# Fitting a minibinder to inosine-5-monophosphate dehydrogenase

This site on inosine-5-monophosphate dehydrogenase from Alphaproteobacteria posed a mixed chemical problem: a binder had to cover exposed hydrocarbon on helices while accommodating the charged side chains around it. All structures and binding outcomes described here were computed rather than measured.

Target sequence: MTIAHILKHKGGTIMGVSPDHSLQEAAAILTDKRVGALVVLDSDGHLEGILSERDIVRLCAQVGAAAMTAKVADAMTKDVLTAAPKDKVDSALARMTDRRIRHLPVLDGQNLVGVVSIGDLVKAKIDEALQEADAMRAYIATG

Starting minibinder, 87 residues: MEIWEIAWFDPEDPNPDPDRPSASARVRRSGPDSFIVLLNDDGEDYVVDVTGRGMSPRAVALVLREVMKSFYQDPDGENTRLRLLAQ

The binder's third and fourth strands and its helix lay against the target helix carrying I118, V122, I126 and L130, while acidic binder residues met target R54 and R102. Each variant was made from the running best, and all replacements were in the binder.

## 1. F71V

Binder F71, on the helix, rested against target L93 and I118. Valine was predicted to bind better and was carried forward. It kept L93 and exchanged I118 for V122, suggesting that a compact nonpolar group fitted here more comfortably than a ring.

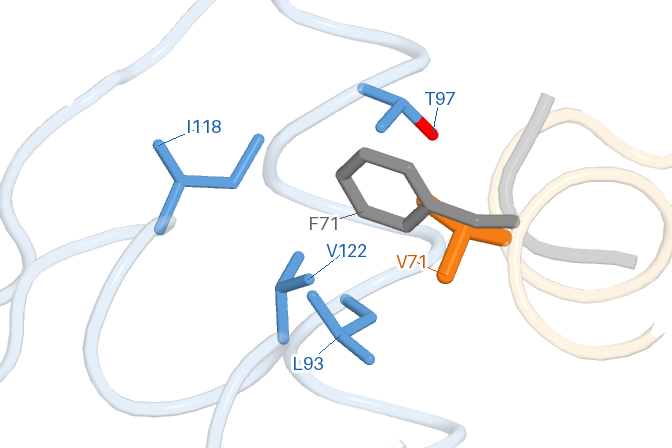
F71V, with the old side chain gray, the new one orange, and target L93, T97, I118 and V122 blue. Throughout, dashed lines are the polar contacts of just the one model drawn; the text goes by what most predictions agree on, which may be fewer bonds.

## 2. V63T

On the binder helix, V63 touched target A129 and L130. Threonine left predicted binding about the same and was not kept. Similar in shape to valine, it preserved both contacts, although binder D41 lost a backbone hydrogen bond to target R102.

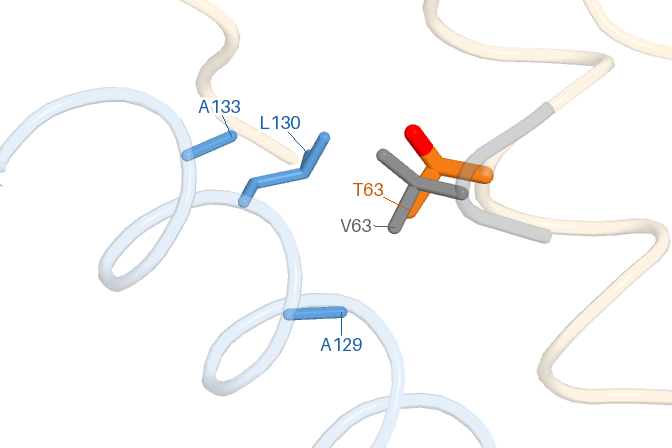
V63T beside target A129, L130 and A133.

## 3. V71N

Binder V71 lay against target L93 and V122. Asparagine was expected to hurt binding, so valine stayed. Only the L93 contact survived, and the amide was probably poorly compensated for giving up water beside these nonpolar side chains.

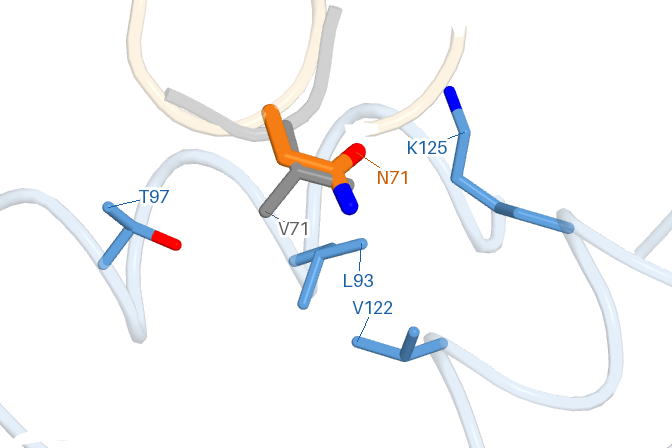
V71N with target L93, T97, V122 and K125.

## 4. M1P and L38D

Neither binder M1, at the terminus, nor L38, on the third strand, consistently touched the target. The pair of replacements was computed to be neutral and was set aside. Both positions remained out of contact. Elsewhere, a new salt bridge from binder E12 to target R100 may have offset lost backbone hydrogen bonds to target R102 and K123.

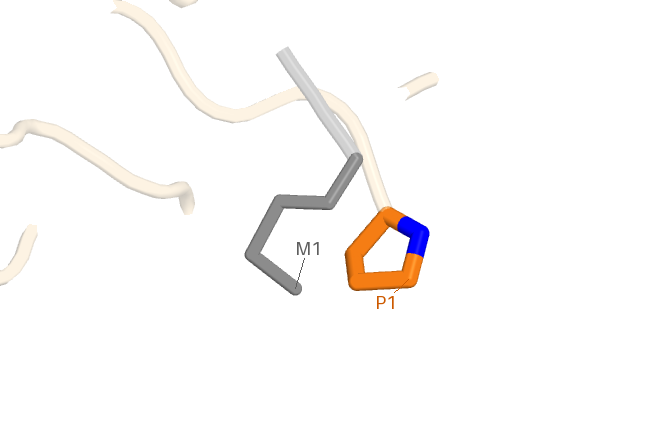
M1P, with no target residue close enough to draw.

## 5. R53L

From a binder loop, R53 contacted target L130, Q131 and D134 and made a backbone hydrogen bond to R137. Leucine made little difference to predicted affinity and was not retained. It touched only D134, so the other contacts apparently contributed little on balance.

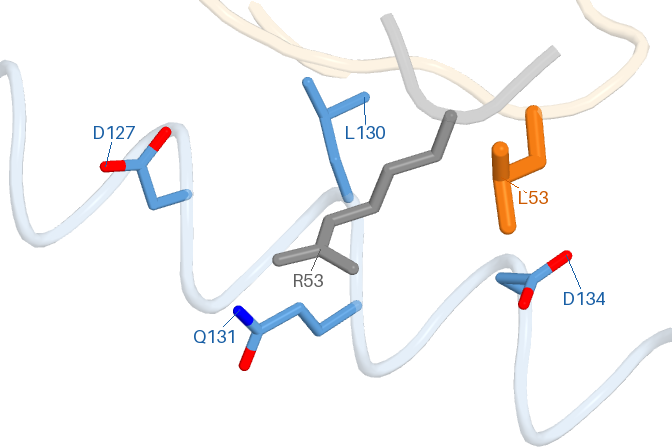
R53L near target D127, L130, Q131 and D134.

## 6. E44D

In the running best, E44 on the fourth strand only grazed target R102. The calculation was indifferent to aspartate, and glutamate stayed. The shorter acid formed a salt bridge with target R54 but also sat near target E53, so attraction and repulsion may have cancelled. Binder D41 also lost its backbone hydrogen bond.

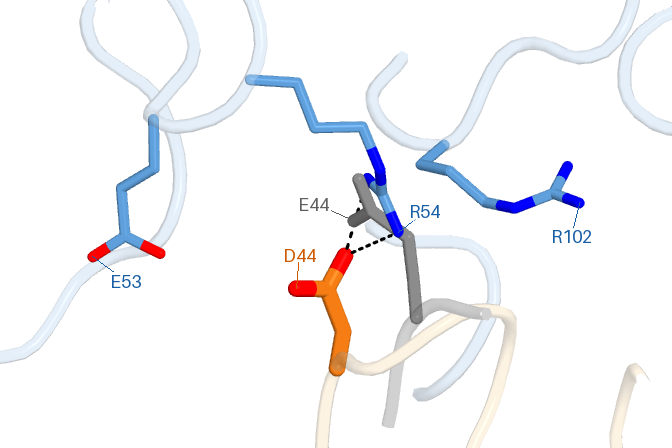
E44D among target E53, R54 and R102.

## 7. V50S and G54I

Binder V50, on the fourth strand, covered target I126 and L130, while G54 in the following loop brushed target R137. This variant was predicted to bind far worse and was dropped. It could not be placed reliably on the target. Serine may have removed useful hydrocarbon, or isoleucine strained the loop, but the effects could not be separated.

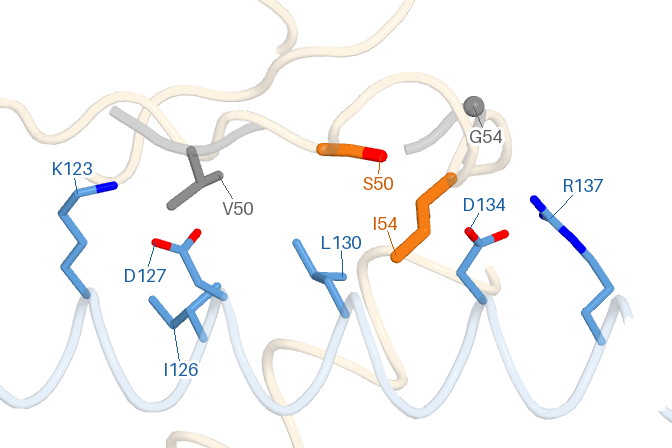
V50S and G54I laid onto the earlier design's pose, with target K123, I126, D127, L130, D134 and R137.

## 8. L64S and V67L

On the binder helix, L64 met target I126, and V67 met target K125 and I126. The calculation strongly disfavored the pair, and neither was kept. The binding arrangement became too uncertain to read. Lost nonpolar cover over I126 and crowding by the larger leucine were both plausible causes.

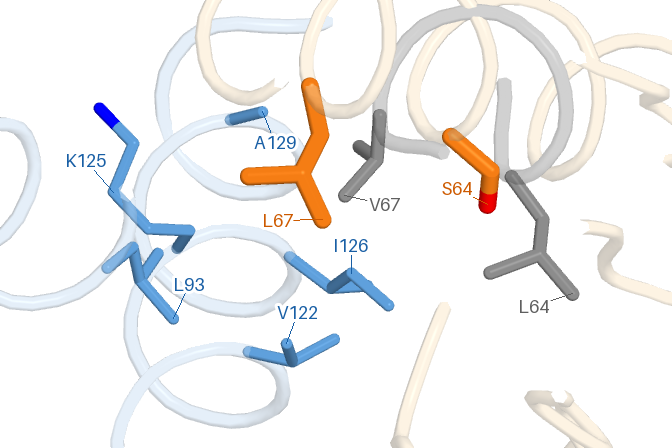
V67L and L64S with target L93, V122, K125, I126 and A129.

## 9. G54M

Binder G54 made only glancing contact with target R137. Methionine was expected neither to help nor to hurt, and glycine remained. The added side chain gained no firmer contact, suggesting that this loop position had room but little to grip.

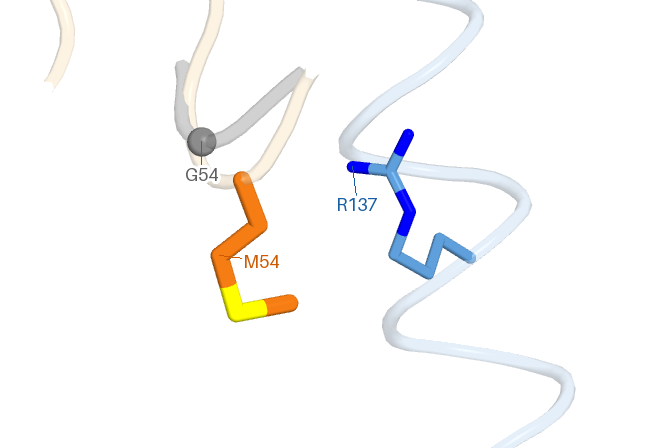
G54M beside target R137.

## 10. L39F

On the binder's third strand, L39 touched target V122. Phenylalanine was expected to enhance affinity and joined the running best. The ring retained V122 and extended to target I118 and G119. Glycine leaves a shallow hollow on a helix, which a broad ring probably covered better than leucine.

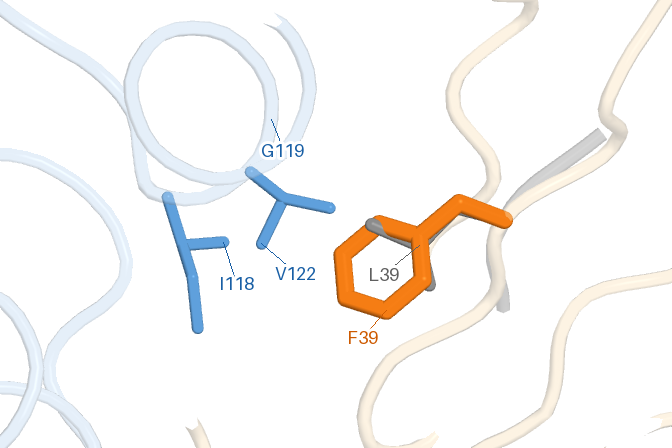
L39F against target I118, G119 and V122.

## 11. D41K

Binder D41, also on the third strand, held target R102 through a salt bridge and a backbone hydrogen bond. Lysine was expected to reduce affinity sharply and was rejected. It lost both interactions and lay against target I118, probably displaced by the arginine's like charge. Contacts from binder Y72 and Q73 to target T97 and D98 disappeared too.

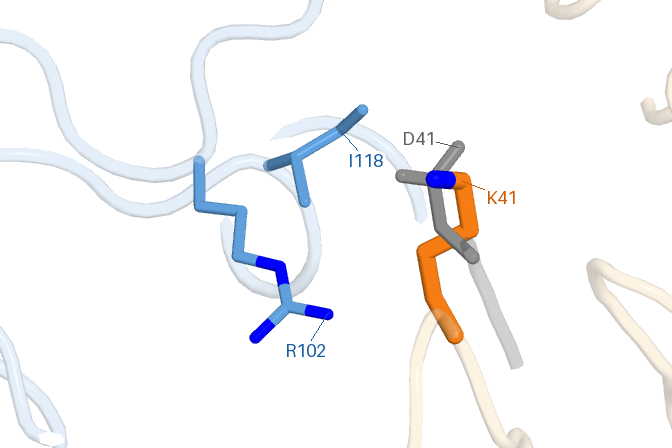
D41K with target R102 and I118.

## 12. V50R

Binder V50 sat against target I126 and L130. Arginine was predicted to bind worse, so valine stayed. It kept L130 and formed a salt bridge with target D127, but left I126. Nearby, a backbone hydrogen bond to target K123 was lost and one to R137 gained. The ion pair apparently could not repay the lost nonpolar fit.

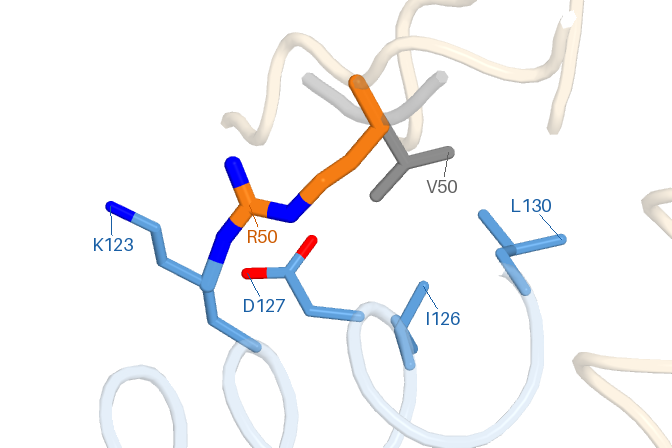
V50R with target K123, I126, D127 and L130.

## 13. T51E

On the binder's fourth strand, T51 scarcely reached target L130. Predicted binding was essentially unchanged with glutamate, which was not adopted. Its contact was just as marginal, presumably leaving the charge in water.

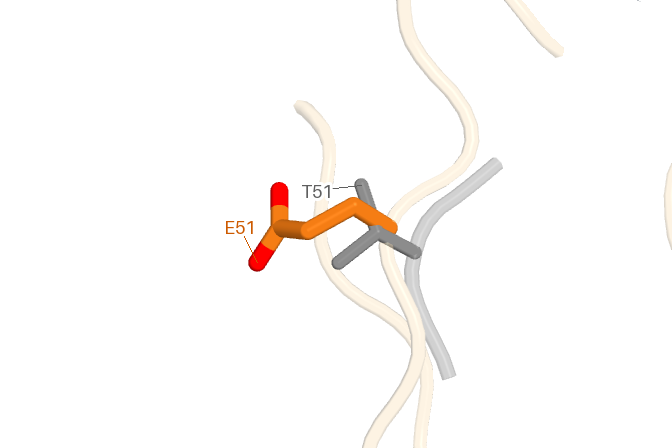
T51E, with no target residue near enough to show.

## 14. A25F and V48D

Binder A25, on the second strand, had no consistent target contact, while V48, on the fourth, touched target K123. The pair was favored by the calculation, and both entered the running best. F25 reached target V122 and I126, and D48 remained against K123, although binder D49 lost its backbone hydrogen bond to that lysine. Added nonpolar cover was a likely benefit, and an acid near lysine a possible one, but neither replacement was tested alone.

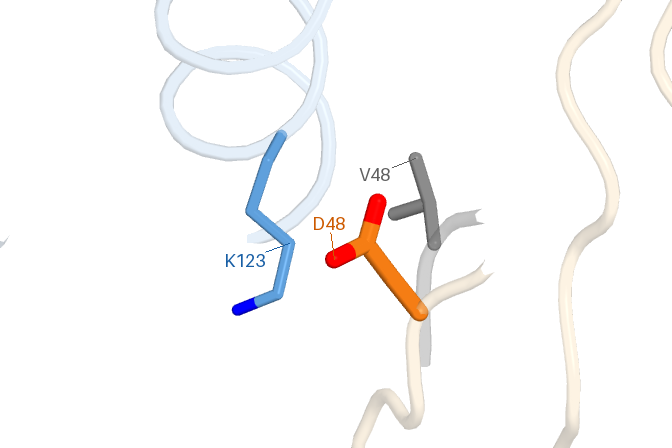
V48D beside target K123.

## 15. Y72L

At the end of the binder helix, Y72 leaned on target T97. Leucine was expected to hurt and was not kept. It hardly reached T97, while binder F39 lost target I118 and binder V71 lost target V122. The tyrosine may therefore have helped seat the neighboring interface.

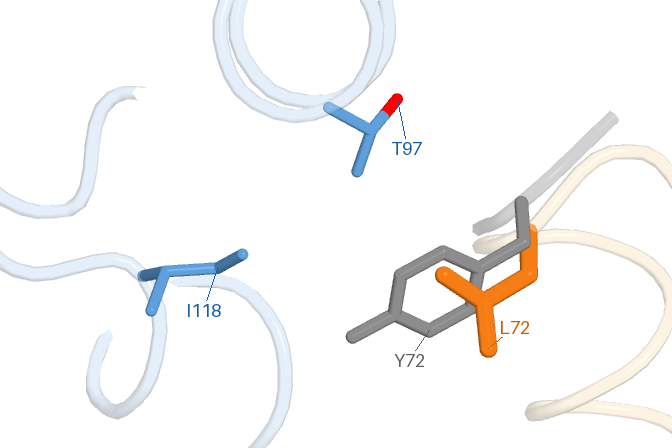
Y72L near target T97 and I118.

## 16. E12Q and Y72T

Binder E12, in a loop, skimmed target R100, and binder Y72 contacted target T97. The variant was predicted to bind worse and was discarded. Neither new residue held a steady contact, and binder V71 lost target L93. This fitted a preference for a large side chain at position 72, though E12Q could have contributed.

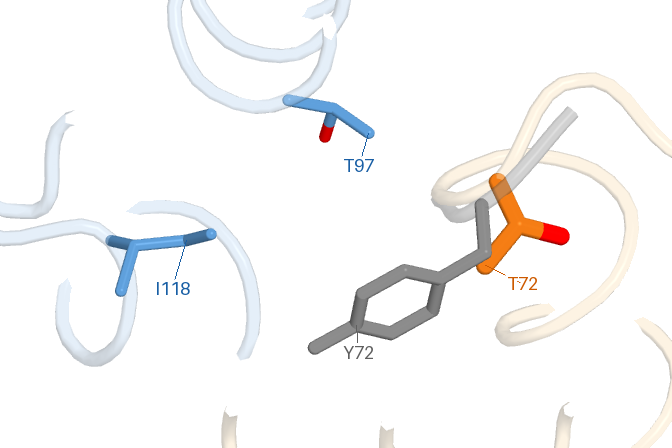
Y72T near target T97 and I118.

## 17. D41K and V71I

Binder D41 paired with target R102, while binder V71 touched target L93 and V122 and made a backbone hydrogen bond to T97. Together the replacements were expected to reduce affinity, and the running best stood. K41 made a backbone hydrogen bond to R102 but brought its charge near target R100, and I71 kept only V122. Binder D42 also lost its salt bridge to target R54. The charge reversal was the stronger suspect, given its effect alone.

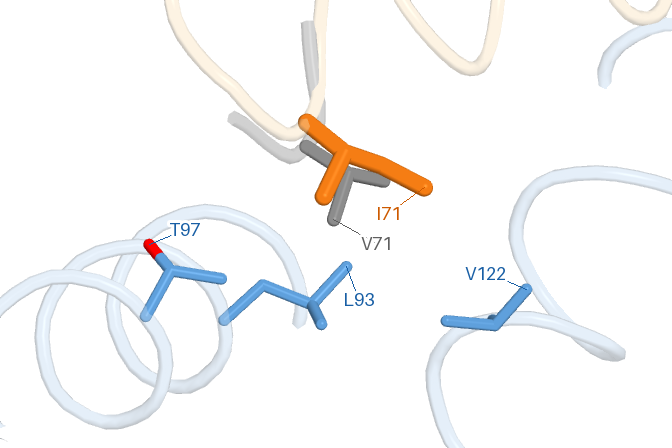
V71I with target L93, T97 and V122.

## 18. D48T

Binder D48 lay alongside target K123. Threonine was predicted to bind about equally well, and aspartate stayed. The contact persisted, so a negative charge seemed unnecessary here. That pointed indirectly toward F25 as the source of the earlier joint gain, without proving it.

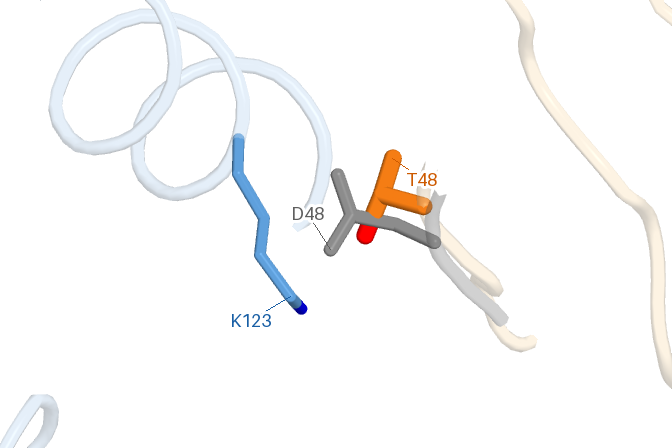
D48T beside target K123.

## 19. F25W and V63N

Binder F25 covered target V122 and I126, and binder V63 met target A129 and L130. The calculation disfavored this variant, and it was dropped. W25 kept both partners, but N63 lost A129, and binder F39 shifted from target I118 and G119 toward I126. Crowding between the rings, an amide on a nonpolar surface, or both could have been responsible.

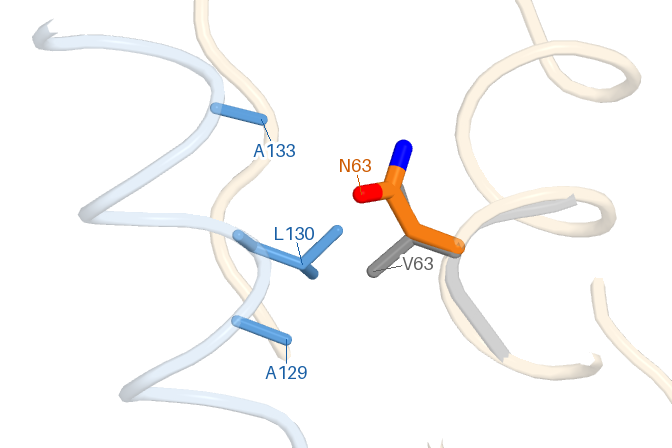
V63N with target A129, L130 and A133.

## What this target wants from a binder

The overall best carried A25F, L39F, V48D and F71V. It was predicted to bind far better than the start, with a confidently modelled interface.

Final sequence: MEIWEIAWFDPEDPNPDPDRPSASFRVRRSGPDSFIVLFNDDGEDYVDDVTGRGMSPRAVALVLREVMKSVYQDPDGENTRLRLLAQ

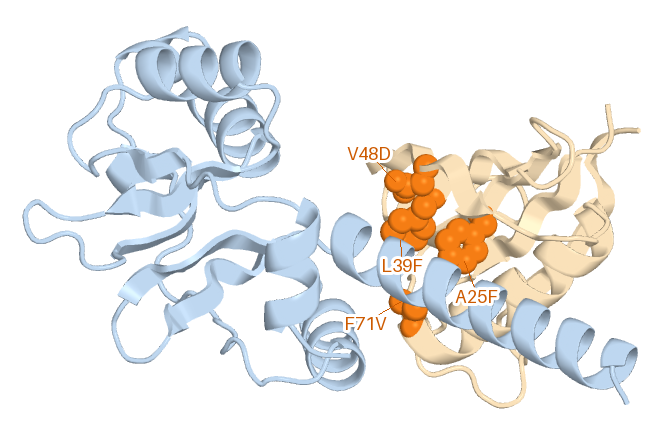
The final complex, with the target pale blue, the binder pale orange and side chains that differ from the start as orange spheres.

The predictions favored continuous nonpolar cover along the target helix from I118 to L130. On the binder, that meant aromatic rings at 25, 39 and 46, compact valines at 50 and 71, and tyrosine at 72 against target T97. Aliphatic binder residues at 60, 63, 64 and 67 completed the surface, with threonine tolerated at 63. Beside this patch, the predictions favored an acid at binder position 41 facing target R102, accompanied by salt bridges from binder D42 and D10, which were never varied.

The calculations argued against a positive charge at binder position 41, arginine at 50, an amide or bulky ring at 71, and smaller side chains at 72. The single replacements tried at binder positions 44, 48, 51, 53 and 54 made little predicted difference.